# A nanobody against a SnoaL-like protein from Methanofollis

The target was a SnoaL-like domain-containing protein from Methanofollis, and the binder was a 113-residue nanobody. All structures here are predictions, and each effect on binding reflects a computed assessment of the interface rather than a measurement.

Target sequence: MFLSDKTREAVVRTMYAYAAAYNRKDADGVMELMAPEIIAIGCGQDEWAEGPEQVRAGMERDFAQCDTVSVEYGDLRIAADGIIAWVAAPFEITAIAGGKMQALRGRMTAVLMNTWDGWRFVQMHFSLPAAGQEEGQSFPAQG

Starting nanobody: DVQLVESGGGLVQPGGSLRLSCAASESIKNILGDAWYRQGPGEQRELVAVILTDGTPMYADSVKGRFTISRDNAKNMVYLLMSNLRPEDTAVYYCNRGYNVPWGQGTQVTVSS

Residues are numbered sequentially along each chain, without an antibody numbering scheme.

The starting nanobody lay across a set of target strands. In CDR1, Leu32 rested on target Tyr73, Phe91, Glu92 and Arg105. In CDR2, Leu52 and Thr53 met target Glu72, while Met58 covered target Thr68, Thr94 and Ile96. CDR3 hydrogen-bonded to target Arg105 through Asn96 and the Gly98 backbone, and to target Arg107 through Tyr99. Framework Leu47 lay against target residues 101 to 103.

## 1. L52K

L52K in CDR2 was computed to be favorable and became the current lead. Leucine had leaned on target Glu72, whereas lysine hydrogen-bonded to target Ser70. Binder Gly33 gained a backbone bond to Glu72, although CDR1 lost contact with target Tyr73 and Asp75. A flexible, positive side chain probably suited this polar, acidic patch better.

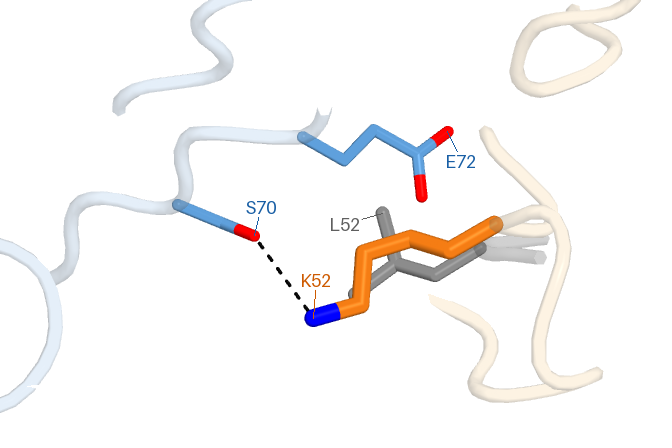
L52K beside target Ser70 and Glu72, with the old side chain gray, the new one orange and target residues blue. These views use one predicted model apiece and draw its polar contacts as dashes; the text counts only contacts that most of the models share.

## 2. G33D + Y99F

With G33D + Y99F, the modelled interaction became much weaker. No reliable pose emerged, so new contacts could not be read. Aspartate may have been repelled by target Glu72 and Glu92, and phenylalanine lacks the hydroxyl that probably bonded to target Arg107. Either could have been responsible.

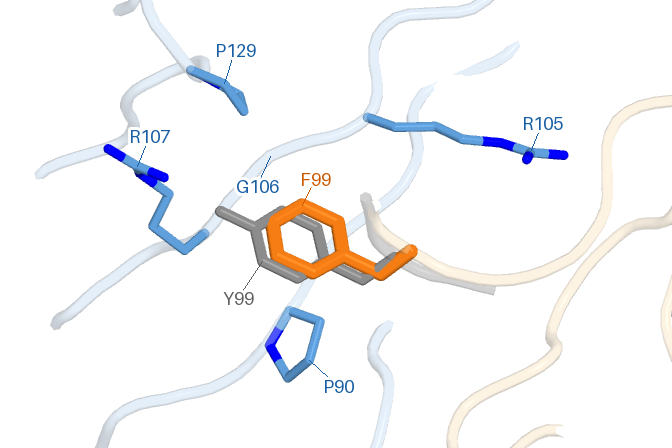
Y99F with target Pro90, Arg105, Gly106, Arg107 and Pro129.

## 3. L32A

L32A in CDR1 weakened the modelled interaction. Leucine had lain against target Pro90, Phe91, Glu92 and Arg105, while alanine only grazed the surface. Binder Gly33 and Gly98 also lost backbone hydrogen bonds, suggesting that hydrophobic bulk here helped seat both loops.

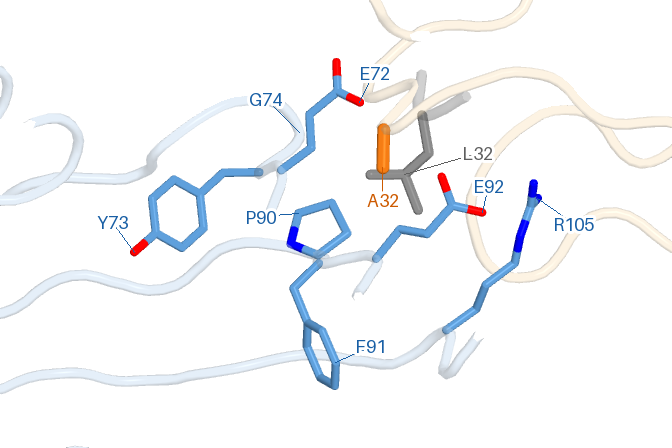
L32A with target Tyr73, Pro90, Phe91, Glu92 and Arg105.

## 4. G33N

G33N in CDR1 was computed to be favorable and was carried forward. Asparagine kept the backbone bond to target Arg105 and added packing against target Glu72 and Glu92. Binder residues 33 and 53 lost their backbone bonds to Glu72, but a neutral amide filling space between the acids apparently outweighed that.

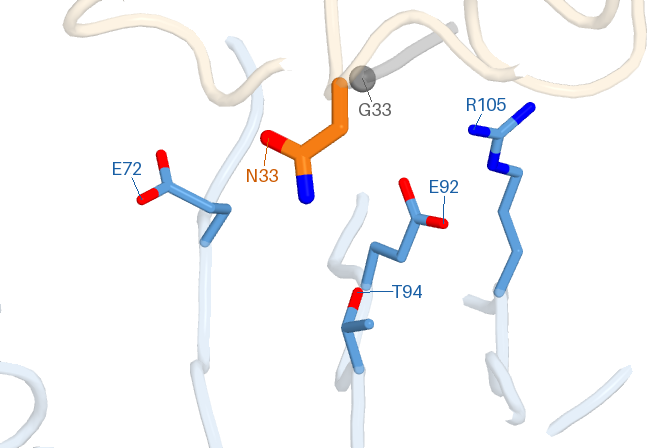
G33N among target Glu72, Glu92, Thr94 and Arg105.

## 5. R97W

The modelled interaction got weaker with R97W in CDR3. Both side chains merely brushed target Arg105, but the backbone bond to that arginine shifted from binder Gly98 to Asn96. The bulky ring may have disturbed the loop.

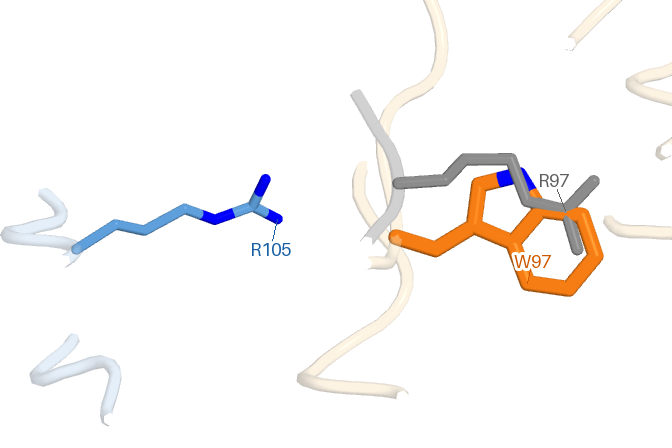
R97W near target Arg105.

## 6. Y59L + N96L

Y59L + N96L was computed to be unfavorable. In CDR2, residue 59 stayed at the fringe of target Ile96 and Met101. In CDR3, leucine lay against target Arg105 but could not reproduce asparagine's hydrogen bond. That loss was a plausible cause, though it was not tested alone.

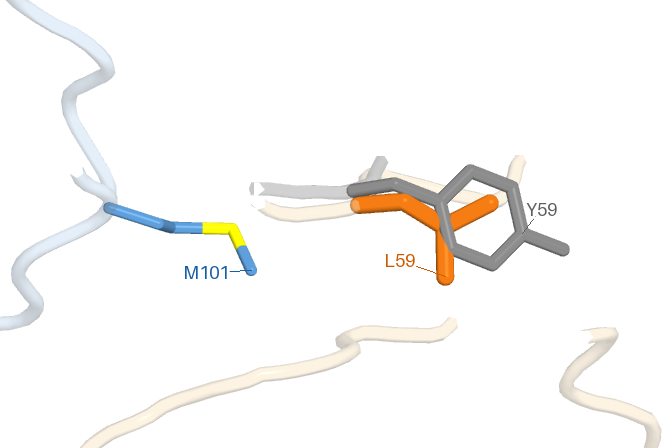
Y59L near target Met101.

## 7. L32I + T53I

L32I + T53I strengthened the modelled interaction, and this variant became the current lead. Ile32 retained target Pro90 and Phe91, trading Glu92 for Glu72, Tyr73 and Gly74. Ile53 gave up threonine's hydrogen bond to target Glu72 and made only glancing contact. The broader packing at 32 may have helped, but the two effects could not be separated.

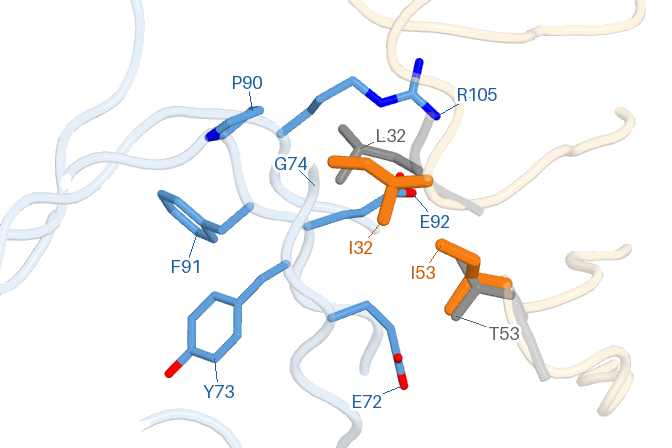
L32I + T53I with target Glu72, Tyr73, Gly74, Pro90 and Phe91.

## 8. N33K + Y99E

N33K + Y99E was computed to be strongly unfavorable. Lys33 gained hydrogen bonds to target Thr94 and the Ser70 backbone, but binder Lys52 lost the salt bridge it had by then formed with target Glu72. Glu99 left tyrosine's place on target Pro90 and Gly106 for Arg105, which lost its bond to binder Gly98. The new bonds apparently did not compensate.

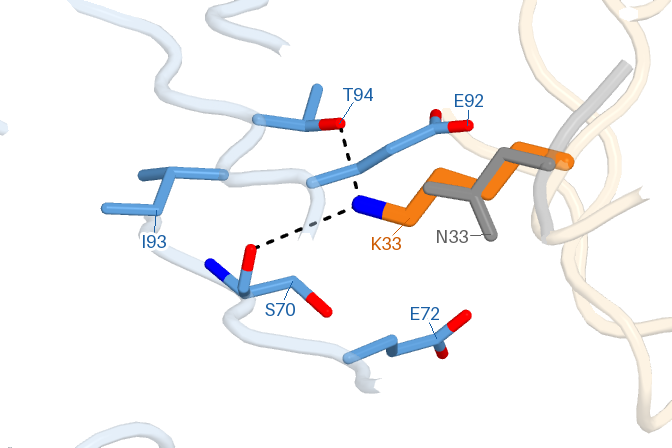
N33K with target Ser70, Glu72, Glu92 and Thr94.

## 9. M58E + Y59M

The modelled interaction was far weaker with M58E + Y59M in CDR2, and the nanobody had no dependable pose. Met58 had covered target Thr68, Thr94 and Ile96, whereas Tyr59 was peripheral. Putting a charge on that largely nonpolar patch was the likelier problem, though neither mutation was isolated.

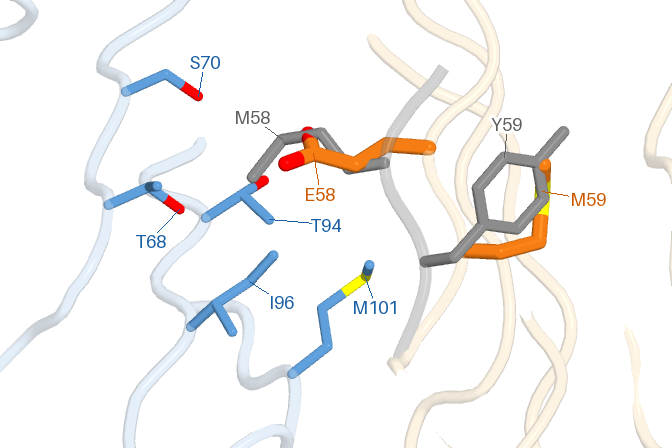
M58E + Y59M with target Thr68, Thr94, Ile96 and Met101.

## 10. Y59R + N96H

Y59R + N96H came out as unfavorable in the computation. Arg59 remained marginal, and His96 touched target Arg105 without asparagine's hydrogen bond. Binder Lys52 also lost its salt bridge to target Glu72. Both replacements of Asn96 had thus removed the same bond, although each came with a mutation at 59.

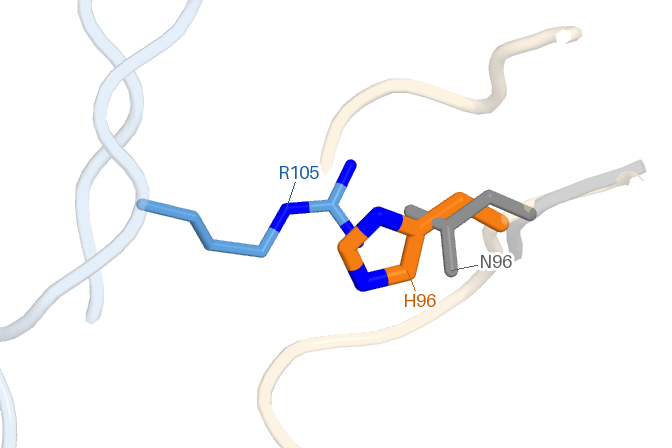
N96H beside target Arg105.

## 11. I32L + N100D

I32L + N100D made the modelled interaction stronger, and both mutations entered the current lead. The restored Leu32 sat on target Pro90, Phe91 and Arg105, and binder Asn30 gained a hydrogen bond to target Arg77. In CDR3, Asn100 had skimmed target Glu135, while aspartate had no consistent partner. A reseated CDR1 might explain the gain, but an indirect effect of Asp100 remained possible.

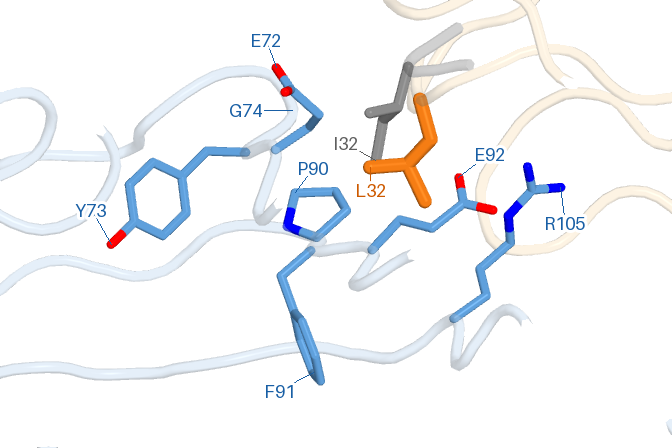
I32L with target Tyr73, Pro90, Phe91 and Arg105.

## 12. V50I

V50I in CDR2 was computed to be unfavorable. Isoleucine kept valine's contact with target Met101 and also reached target Thr94. Binder Asn33 then bonded to target Glu92 through its side chain instead of its backbone, hinting that the extra methyl group nudged a close fit.

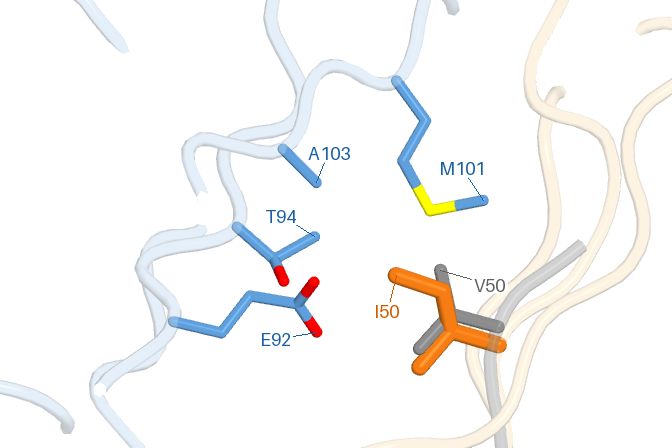
V50I with target Glu92, Thr94, Met101 and Ala103.

## 13. D54S + T56R

D54S + T56R in CDR2 greatly weakened the modelled interaction. Neither original residue had a steady partner, nor did Arg56, and Ser54 only grazed target Glu72. Binder Lys52 lost its salt bridge to that glutamate, perhaps through altered loop shape or charge. The direct contacts did not explain so large a drop.

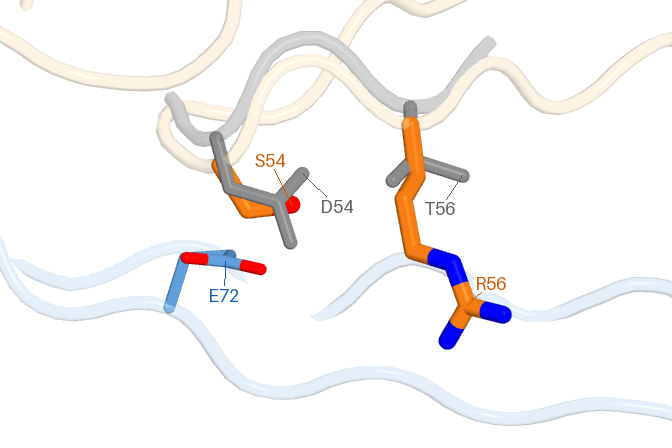
D54S + T56R near target Glu72.

## 14. N30K

For N30K in CDR1, the computed effect was unfavorable. Lysine still lay on target Pro90 but lost the hydrogen bond to target Arg77. Asparagine can accept a bond from arginine, whereas lysine cannot and probably added repulsion.

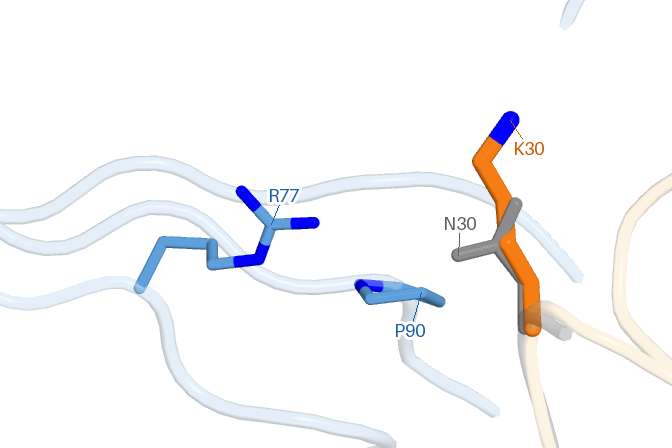
N30K with target Arg77 and Pro90.

## 15. R97M

R97M left the modelled interaction essentially unchanged and was not kept. Methionine, like arginine, hardly met target Arg105. Given the tryptophan result, this position seemed to need no charge but to prefer a slender, flexible chain.

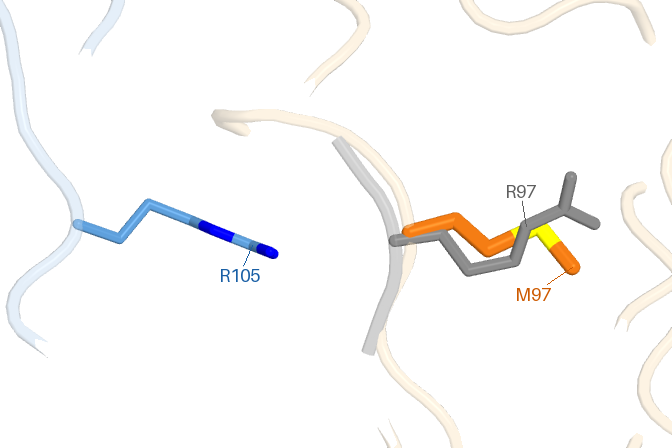
R97M near target Arg105.

## 16. D54S + Y99D

D54S + Y99D was computed to be markedly unfavorable. Ser54 again only brushed target Glu72. Tyr99 had spanned target Pro90, Gly106, Arg107 and Pro129 and hydrogen-bonded to Arg107, whereas aspartate rested only on target Arg105. Binder Asn30 also lost its bond to target Arg77. Removing the ring looked costly, but D54S had featured in another large drop and could share the blame.

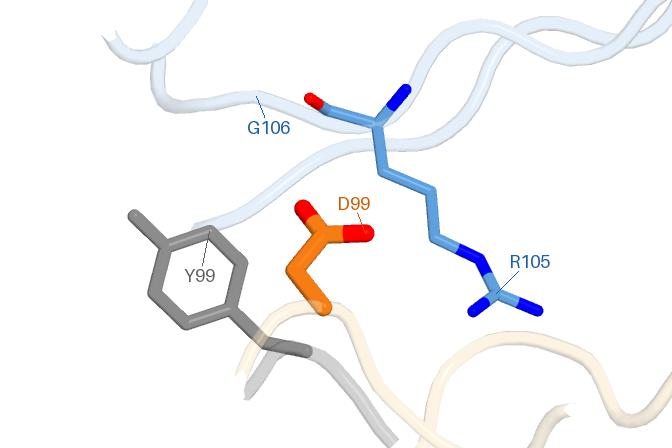
Y99D with target Arg105 and Gly106, with the old binder overlaid on the new pose.

## The final design

The best design was variant 11, carrying G33N + L52K + T53I + N100D, with Leu32 restored. Its modelled interaction was much stronger than that of the starting nanobody, and its pose was predicted with confidence.

Final nanobody: DVQLVESGGGLVQPGGSLRLSCAASESIKNILNDAWYRQGPGEQRELVAVIKIDGTPMYADSVKGRFTISRDNAKNMVYLLMSNLRPEDTAVYYCNRGYDVPWGQGTQVTVSS

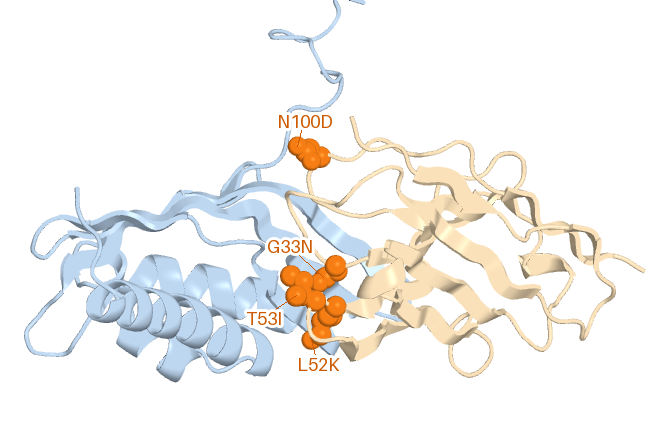
The final complex, with the target pale blue, the binder pale orange and side chains that differ from the start as orange spheres.

## What this target wants

The predictions favored a binder with lysine at 52 facing target Ser70 and Glu72, and asparagine at 33 between target Glu72 and Glu92. They also favored a branched hydrophobic residue at 32 on target Pro90 and Phe91, asparagine at 30 for target Arg77, and compact valine at 50 against target Met101.

Evidence from paired mutations, which is less certain, supported keeping binder Met58 over target Thr94 and Ile96, Asn96 bonded to target Arg105, and Tyr99 across target Pro90 and Arg107. Binder Ile53 and Asp100 arrived in favorable pairs, but their own contributions were unresolved.

The predictions argued against shrinking binder residue 32, enlarging 50, or placing lysine at 30 or tryptophan at 97. More tentatively, they disfavored charge at 33 or 58 and replacing Asp54 or Tyr99. Added contacts did not guarantee a gain, and several variants with weaker predicted binding had disturbed the existing bonds to target Glu72 or Arg105.